# Side-chain requirements of an antibody interface with a Hyphomonas YdhG-like protein

The target is a YdhG-like domain-containing protein from Hyphomonas: MAKSPAQTPDGFMEALDHPRKAEAQALRDIVRASGPHLVESLKWNAPSYALGADHLLTFNFADKKSVRLIFHCGTRRKETVGAPPFMEDTTDLLEWASDIRAIATFRNADDLVHAGPLLPGLIGEWITASRAG

The starting binder is an antibody Fv: VH: QVQLVQSGSELKKPGASVKVSCKASGYTFTDHAINWVRQAPGQGLEWMGWIKTDIDEPTYAQGFTGRFVFSLDTSVSTAYLQISSLKAEDTAVYYCARDLEEDPGSPYPTGYMDVWGQGTTVTVSS VL: DIQMTQSPSTLSASVGDRVTITCRASQSVYDDLAWYQQKPGKAPKLLIYKADDLQSGVPSRFSGSGSGTEFTLTISSLQPDDFATYYCQQTFKLPVTFGQGTKLEIK

A model of the two together, with the target as the first chain:
């Protein structure tokens, strides 16, 4: 059975009503290129990227002033309140929500120009470090 | 209707144990995590942690990693909070609350609590 | 831990008044903020989530606004049923933390 257009990542992105839509589309292209083995689907009202059953990257469009990319570990790692981040972020793009979850925030095209060269490496390290657990 | 019904109030002596139950109805129990929240007399709300009901995996706030144990019986759609070696400072109302999840089977809870149990008062006195 | 600070601690108002309650986070929580209402002897009730999304069944006189570190709950025209204690709550970073509460009393 085929999903309706609104229930696919492409259809969702075409219908997206967000002031930072151009930035969201550019960021999606970077994510898809950086994690070609991740499966894209819709979760939490946004495109999300999974390795098997574990979602590792998920967009969040709730804030109209920015696009957020949520880095998380699915069920591969146990979340421990108070523990330090499970991996090092040398890009300084991440703000950590717990030891296993972090957020990158993009407010405009200049943020993407800055982050673009860094994101492929960061995403690759995230995928690798998440699997080690 | 979605509902969480907790076990009745308990009066305990220091050193005893208590097990609070939280029975869910009106929804698929394993689609939503269960949060536990404490409210000491005259105080605000304190998050104790949550349990992912689909994989039986608890997460505890610091301060709740020892004497407090979250558990499940999915066959009767029930979550449990067990407190061992009770202390006077454990006197509080204990709430279970369903995590608001936008997509069933999410790998982690949202932390928003859309349905609450009525609360269980645990009183610890000598 | 992210500290959530509400103001005022106590608010006196009359039926029909417009009231606002503020909540400040010690660091950005983006839009990951909820508001709860609690009446004496009862469990909290979710009013607002994601800073400004109204929970089903909550009257439209309740609204939320804000992002980052500053948030506001507004009741546009107080009703007798609205006298209660209100809590904000962030869920951006573990541990989940609540504000200390704002008691809304009849004047």
């Amino acid at each position: 059975m085929a999903k309706s257009p609104a229930q696919t990542p492409d259809g969702f992105m075409e219908a997206l009503d967000h002031p930072r839509k151009a930035e969201a589309q550019a960021l999606r292209d970077i994510v898809r290129a950086s994690g070609p083995h991740l499966v894209e689907s819709l979760k939490w009202n946004a495109p999300s990227y999974a390795l098997g059953a574990d979602h590792l990257l998920t967009f969040n469009f709730a804030d109209k002033k920015s696009v957020r990319l949520i880095f998380h570990c699915g069920t591969r790692r146990k979340e421990t309140v108070g523990a330090p981040p499970f991996m090092e972020d040398t890009t300084d793009l991440l703000e950590w929500a717990s030891d296993i979850r972090a957020i990158a925030t993009f407010r405009n095209a200049d943020d993407l120009v800055h982050a673009g060269p860094l994101l492929p490496g960061l995403i690759g390290e995230w995928i690798t470090a998440s699997r080690a657990g | 209707q979605v509902q969480l019904v907790q076990s009745g109030s308990e009066l305990k002596k220091p050193g005893a144990s208590v097990k609070v139950s939280c029975k869910a109805s009106g929804y698929t129990f394993t689609d939503h995590a269960i949060n536990w929240v404490r409210q000491a007399p005259g105080q605000g709300l304190e998050w104790m942690g949550w349990i992912k009901t689909d994989i039986d995996e608890p997460t505890y706030a610091q301060g709740f990693t020892g004497r407090f144990v979250f558990s499940l019986d999915t066959s009767v759609s029930t979550a449990y909070l067990q407190i061992s070696s009770l202390k006077a400072e454990d006197t509080a109302v204990y709430y279970c609350a369903r995590d608001l999840e936008e997509d069933p089977g999410s790998p982690y809870p949202t932390g928003y609590m859309d349905v609450w149990g009525q609360g269980t008062t645990v009183t610890v006195s000598s | 831990d992210i500290q959530m600070t509400q103001s005022p601690s106590t608010l006196s108002a009359s039926v029909g008044d417009r009231v606002t309650i503020t909540c400040r986070a010690s660091q950005s929580v983006y839009d990951d903020l909820a508001w709860y209402q609690q009446k004496p002897g009862k469990a909290p009730k979710l009013l607002i989530y994601k800073a400004d999304d109204l929970q089903s069944g909550v009257p439209s006189r309740f609204s939320g606004s804000g992002s980052g570190t500053e948030f506001t709950l507004t009741i546009s025209s107080l009703q007798p049923d609205d006298f209660a204690t209100y809590y904000c709550q962030q869920t951006f970073k573990l541990p989940v933390t609540f504000g200390q509460g704002t008691k809304l009393e009849i004047k």

The site combines target strands, carrying Arg68, Glu95, Ala97, Arg101 and Ile103, with loops bearing Trp44, His72, Glu79 and Val81. The antibody meets it mainly through three complementarity-determining regions, CDR-H3, CDR-L1 and CDR-L3. Numbering is sequential along each chain, and antibody residues are marked heavy-chain or light-chain.

None of these binders has been made or assayed; all structures and effects on binding are predictions. Each candidate derives from, and is compared with, the best design so far, called the working design.

## CDR-L3 and neighboring loops

The first candidate has arginine in place of light-chain Lys50 and aspartate in place of light-chain Leu94, and is predicted to be severely damaging. Light-chain Lys50 has no stable partner, but light-chain Leu94 rests against target Glu79, Val81 and Ser98, with a backbone-to-backbone hydrogen bond to Ala97. The variant cannot be placed reliably. A carboxylate between a valine and a glutamate is a plausible cause, although the arginine may contribute.

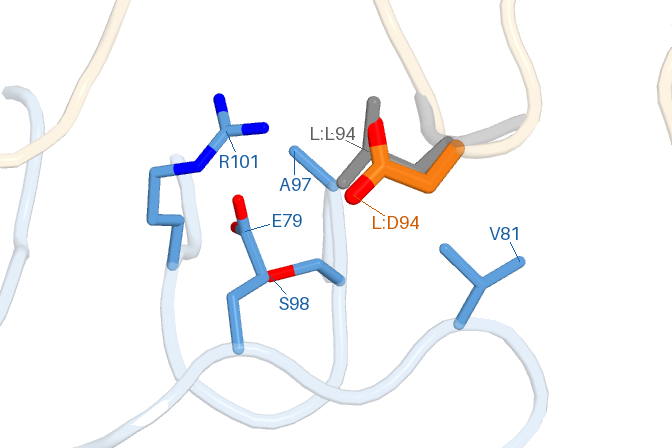
Aspartate in place of light-chain Leu94, overlaid on the earlier pose near target Glu79, Val81 and Ala97, with the old side chain gray, the new one orange and target residues blue. Each close-up shows one of several predicted models, with close polar atoms joined by dashes; only those that persist from model to model count as bonds in the text.

Tyrosine in place of heavy-chain Asp103, with alanine in place of light-chain Leu94, is disfavored by the calculation. The tyrosine exchanges a salt bridge with target Lys43 for contact with Ala62, and heavy-chain Ser106 loses target Trp44. The alanine keeps the backbone bond and target Val81, but no longer reaches Glu79 or Ser98. Contacts gained elsewhere apparently fail to compensate.

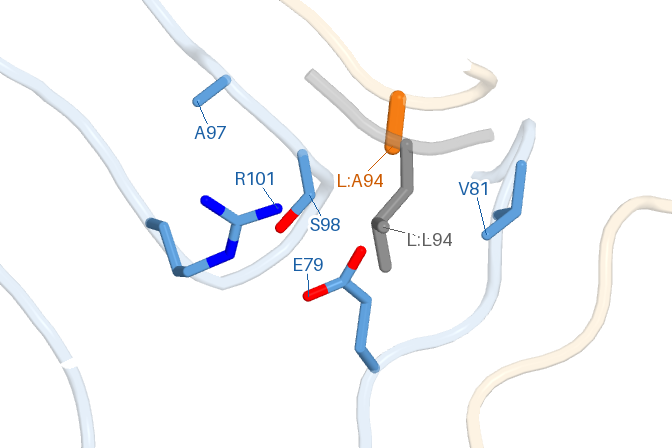
Alanine in place of light-chain Leu94, near target Glu79, Val81 and Ser98.

With leucine in place of both heavy-chain Tyr108 and light-chain Phe92, the antibody is far less likely to bind, by the model. The tyrosine lies against target His72 and Arg101, and the phenylalanine against target Ile103; without them, no dependable complex emerges. Flat rings suit histidine and arginine neighbors in a way that branched leucine may not reproduce, but the two substitutions cannot be separated here.

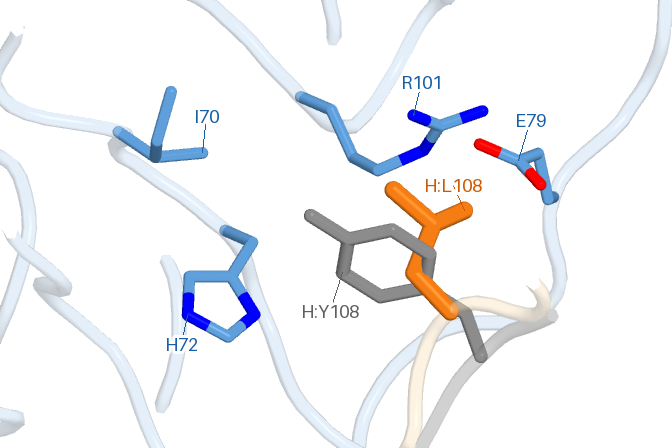
Leucine in place of heavy-chain Tyr108, overlaid on the earlier pose near target His72 and Arg101.

## CDR-H2 and the central contacts

Isoleucine in place of heavy-chain Thr59 and glutamate in place of light-chain Asp32 are predicted to be tolerated, with no clear gain. The threonine only grazes target Glu79 and Val81, whereas isoleucine settles against Glu79. The longer acid preserves the salt bridge to target Arg68, suggesting some latitude in length, while light-chain Tyr30 loses its packing against target Thr105. The working design remains the starting one.

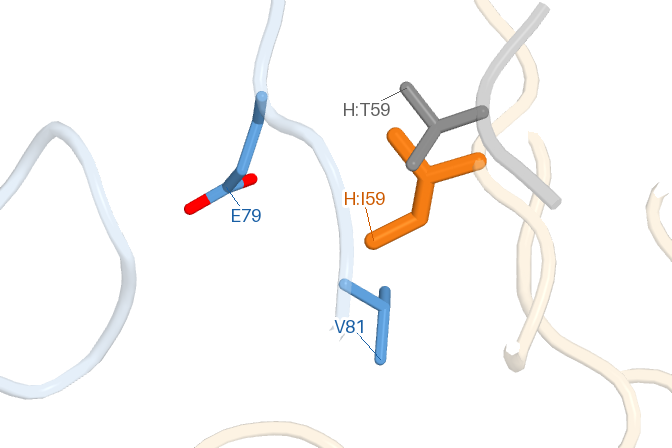
Isoleucine in place of heavy-chain Thr59, near target Glu79 and Val81.

Leucine in place of heavy-chain Tyr108, now with proline in place of light-chain Leu94, is expected to hurt badly. The binding geometry becomes uncertain. Besides the loss of the ring beside target His72 and Arg101, proline has no amide hydrogen and restricts the backbone, which could disturb the pairing with target Ala97.

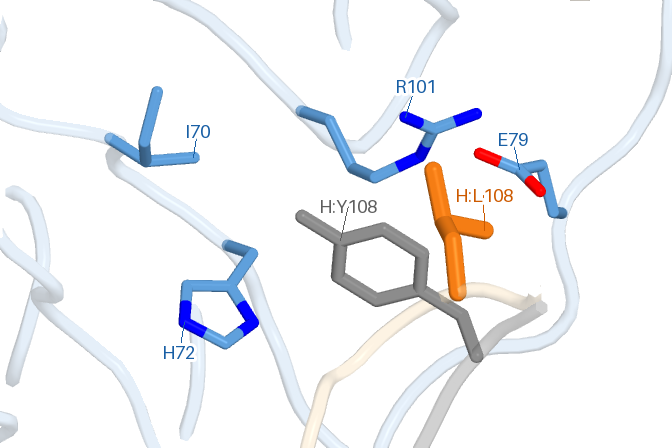
Leucine in place of heavy-chain Tyr108, overlaid on the earlier pose near target Ile70, His72 and Arg101.

The calculation strongly disfavors tryptophan in place of heavy-chain Thr59 together with glutamate in place of light-chain Asp32. No trustworthy pose results. Because the same glutamate is tolerated alongside isoleucine, suspicion falls on the tryptophan, which may be too bulky for the space beside target Glu79 and Val81.

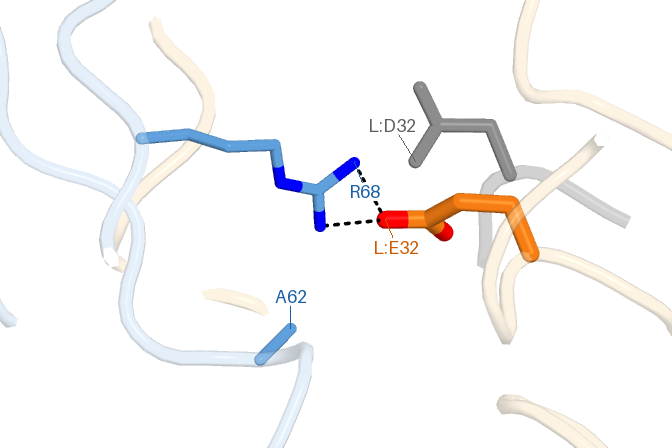
Glutamate in place of light-chain Asp32, near target Ala62 and Arg68.

A candidate with aspartate in place of heavy-chain Trp50 and phenylalanine in place of light-chain Lys93 is much less likely to bind, by the model. The tryptophan only brushes target Glu79 and Arg101, and the lysine lies against target Ala97. These modest contacts do not explain why the modelled complex becomes unreliable; the tryptophan might support the antibody's own loops.

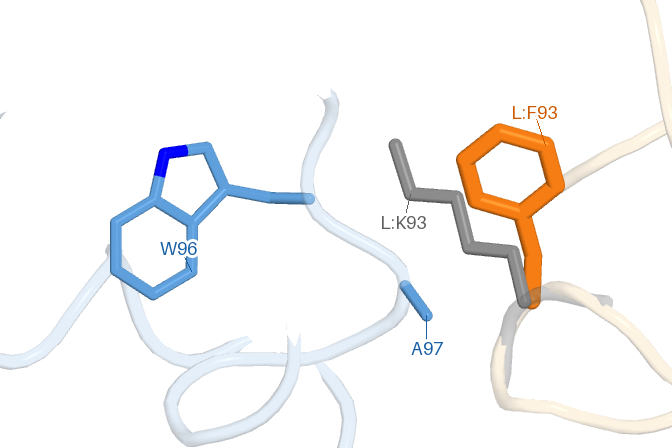
Phenylalanine in place of light-chain Lys93, overlaid on the earlier pose near target Trp96 and Ala97.

## CDR-H3 and CDR-L3

Phenylalanine in place of heavy-chain Gly105 and tyrosine in place of heavy-chain Ser106 are predicted to be tolerated, leaving matters about level. Where glycine has no steady partner, phenylalanine meets target Asn45 and Ala62, and its backbone bonds to Asn60. The tyrosine gives up serine's hold on target Trp44 to lie against Ile70 and Arg101, hydrogen-bonding to the latter. Losses elsewhere, including the salt bridge to target Lys43, may offset these gains, and the pair is not retained.

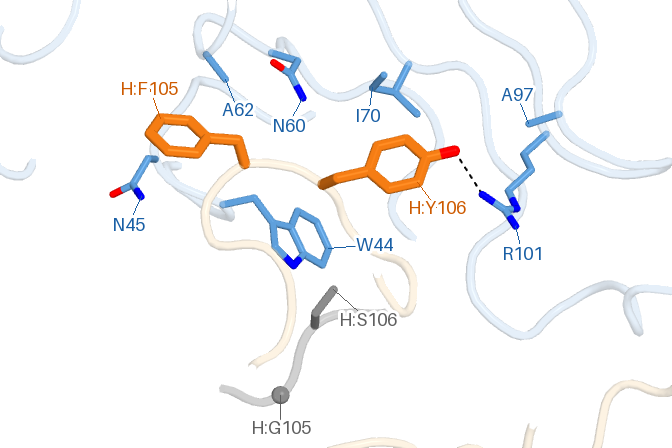
Phenylalanine and tyrosine in place of heavy-chain Gly105 and Ser106, with the old binder overlaid on the new pose, near target Asn45, Asn60, Ile70 and Arg101.

Leucine in place of light-chain Lys93, combined with glutamine in place of light-chain Pro95, is predicted to be highly damaging. The original residues touch target Ala97 and Val81, respectively, and the variant finds no convincing position. Both flank light-chain Leu94, so losing the rigid proline could loosen that segment, though the leucine is not excluded as a cause.

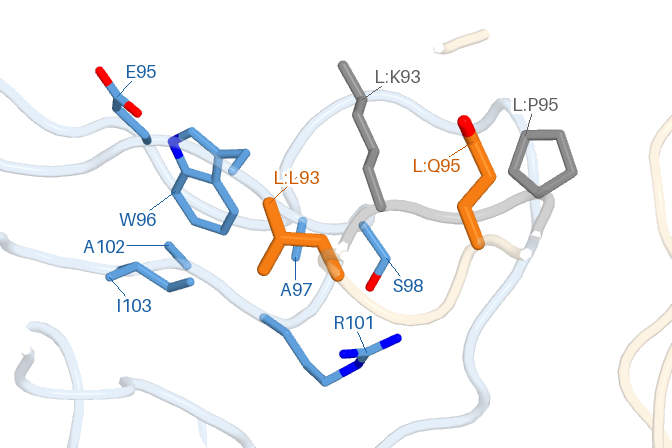
Leucine and glutamine in place of light-chain Lys93 and Pro95, overlaid on the earlier pose near target Trp96, Ala97 and Ser98.

Serine in place of heavy-chain Asp103 and arginine in place of heavy-chain Pro104 are predicted to be advantageous. The salt bridge to target Lys43 disappears, and serine merely skims Trp44. The proline only grazes target Lys43, whereas the arginine's backbone bonds to Asn45. Heavy-chain Ser106 leaves target Trp44, heavy-chain Pro107 trades target Gly74 for Ile70 and His72, and light-chain Phe92 gains target Glu95. The benefit may lie in a reseated loop more than in either side chain. Both substitutions enter the working design.

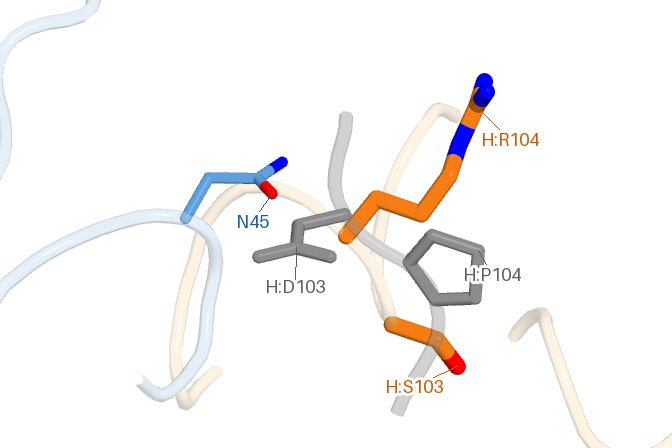
Serine and arginine in place of heavy-chain Asp103 and Pro104, with the old binder overlaid on the new pose, near target Asn45.

Tyrosine in place of heavy-chain Ser103, with glycine in place of light-chain Phe92, is expected neither to help nor to hurt. Tyrosine stays as marginal to target Trp44 as serine. Glycine gives up the contact with target Glu95 and only brushes Trp96 and Ala97, while light-chain Tyr30 and Lys93 lose contacts too. The phenyl ring thus seems dispensable, pointing to heavy-chain Tyr108 as the likelier loss in the double-leucine candidate. Neither substitution is kept.

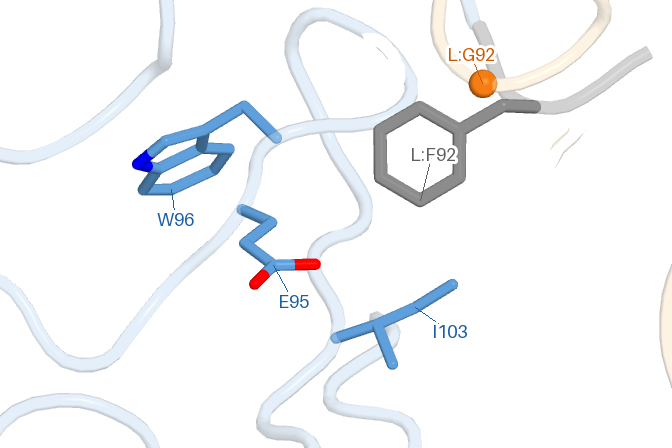
Glycine in place of light-chain Phe92, near target Glu95, Trp96 and Ile103.

Aspartate in place of heavy-chain Tyr108 and alanine in place of light-chain Leu94 are heavily disfavored by the calculation. The antibody cannot be positioned with any certainty. Although aspartate might in principle pair with target Arg101, it offers no broad face to that residue or His72, and alanine probably thins the contact around target Val81 as well.

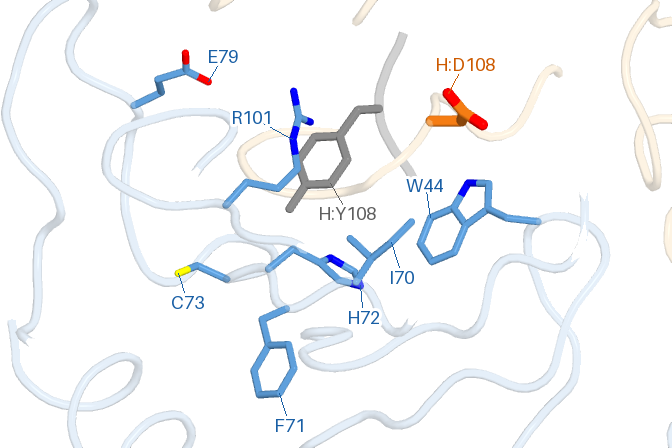
Aspartate in place of heavy-chain Tyr108, near target Ile70, His72 and Arg101.

## CDR-H3 and the light-chain loops

The calculation favors phenylalanine in place of heavy-chain Tyr108 with leucine in place of light-chain Tyr30. Phenylalanine preserves the contacts with target His72 and Arg101, suggesting that the ring matters and the hydroxyl does not. Light-chain Tyr30 lies against target Glu95 and Thr105, whereas leucine only lightly touches these, Arg68 and Arg107. The contacts do not account for the gain. Both substitutions are carried forward.

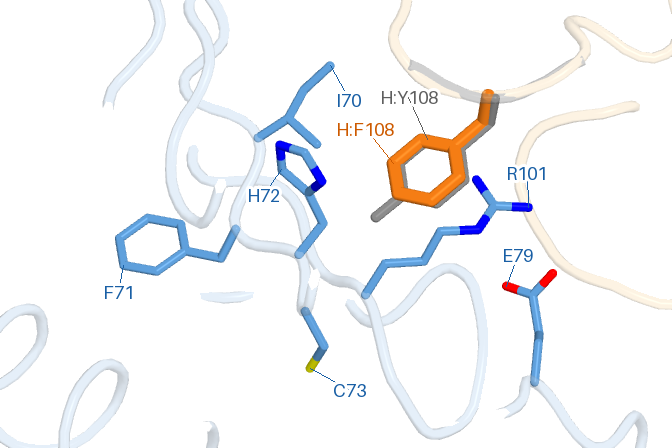
Phenylalanine in place of heavy-chain Tyr108, near target Ile70, His72 and Arg101.

Glutamate in place of heavy-chain Pro107, together with valine in place of light-chain Leu94, is expected to hurt greatly. Yet valine keeps leucine's target partners and backbone bond, and glutamate still meets target Trp44, replacing proline's packing against His72 with a hydrogen bond. With so little visibly lost, the cause is uncertain: partial burial of a charge, a less rigid loop or a poorer fit of valine could each contribute.

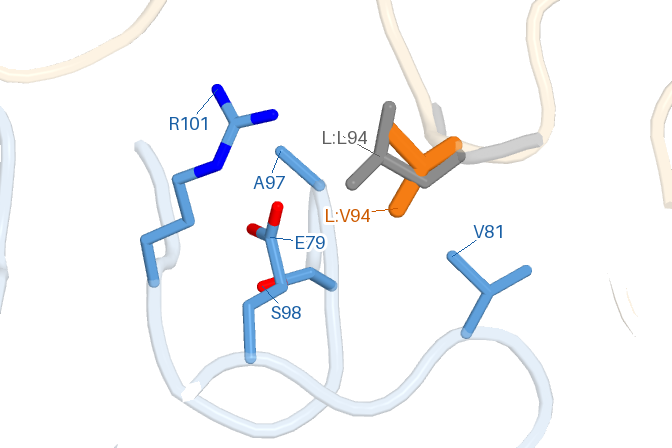
Valine in place of light-chain Leu94, near target Glu79, Val81, Ala97 and Ser98.

With phenylalanine in place of heavy-chain Pro107 and tyrosine in place of heavy-chain Phe108, the design is less likely to bind, by the model. The new phenylalanine retains target His72 but loses Trp44. The tyrosine keeps target His72 and Arg101 and bonds to the backbone of Gly74, while light-chain Asp31 gains a salt bridge to target Arg68. These additions apparently do not repay the cost, which may be the loss of the compact proline.

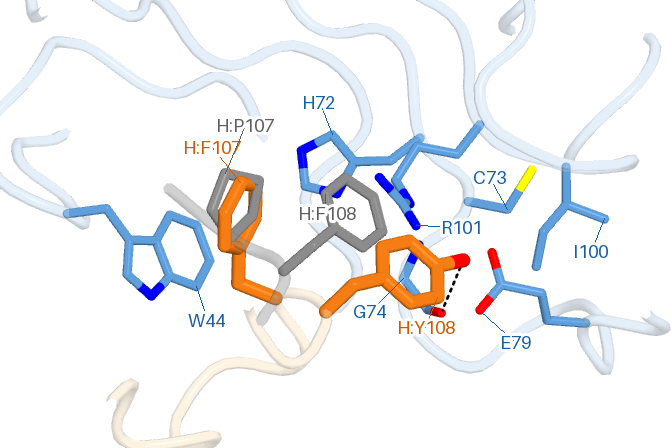
Phenylalanine and tyrosine in place of heavy-chain Pro107 and Phe108, near target Trp44, His72, Gly74 and Arg101.

Leucine in place of heavy-chain Arg104 and serine in place of light-chain Asp31 are expected to help. The arginine now only grazes target Ala62, and leucine is similarly peripheral, near Asn60 and Ala62. The aspartate sits close to target Asp63, whereas neutral serine lightly touches Asp63 and Arg68. Relief of charge repulsion is a reasonable inference, although neither substitution is examined alone. Both join the working design.

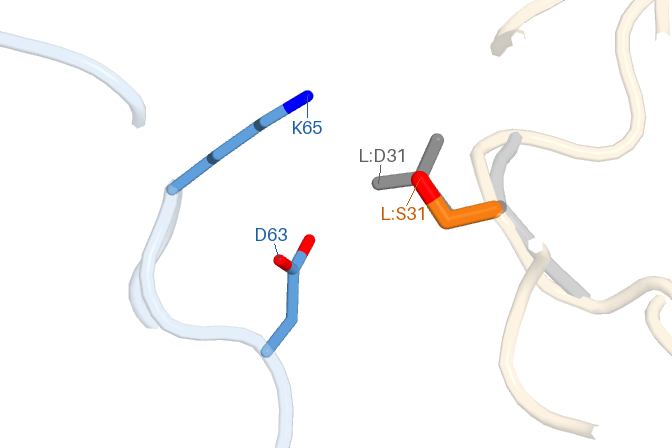
Serine in place of light-chain Asp31, near target Asp63 and Lys65.

## The resulting interface

This candidate is the best overall, and is far more strongly favored by the calculation than the starting antibody: VH: QVQLVQSGSELKKPGASVKVSCKASGYTFTDHAINWVRQAPGQGLEWMGWIKTDIDEPTYAQGFTGRFVFSLDTSVSTAYLQISSLKAEDTAVYYCARDLEESLGSPFPTGYMDVWGQGTTVTVSS VL: DIQMTQSPSTLSASVGDRVTITCRASQSVLSDLAWYQQKPGKAPKLLIYKADDLQSGVPSRFSGSGSGTEFTLTISSLQPDDFATYYCQQTFKLPVTFGQGTKLEIK

It differs from the start at heavy-chain Ser103, Leu104 and Phe108 and light-chain Leu30 and Ser31, and its interface is predicted with confidence. At the margins, the backbones of heavy-chain Pro58 and Gly105 bond to target Lys78 and Asn60, respectively, and light-chain Lys50 bonds to the backbone of target Ala62.

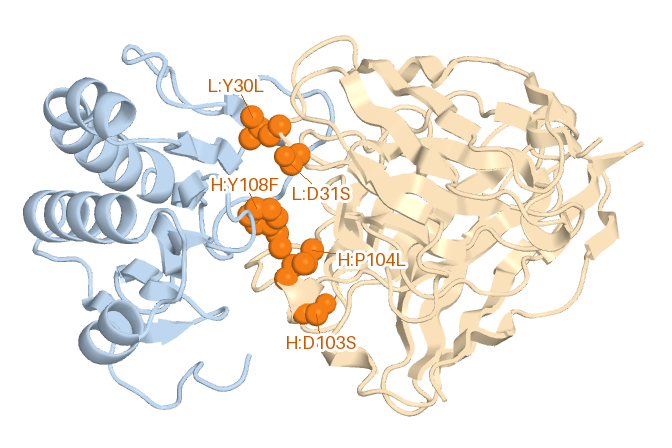
The final complex, with the target pale blue, the binder pale orange and side chains that differ from the start as orange spheres.

Although every substitution is judged as part of a pair, the predictions favor a consistent core. Heavy-chain position 108 calls for an aromatic ring against target Arg101 and nearby Ile70 or His72, preceded by a proline that meets target Trp44, Ile70 and His72. Light-chain position 94 is best left as leucine, covering target Glu79, Val81 and Ser98 and pairing its backbone with Ala97, between light-chain Lys93 and Pro95. An acid at light-chain position 32 complements target Arg68, while a neutral residue at light-chain position 31 appears to suit the vicinity of target Asp63.

Heavy-chain positions 103 to 106 and light-chain position 92 seem more permissive. The predictions argue against nonaromatic residues at heavy-chain position 108, replacement of either interface proline, and smaller or charged residues at light-chain position 94. They also caution against tryptophan at heavy-chain position 59 and, less certainly, the loss of heavy-chain Trp50.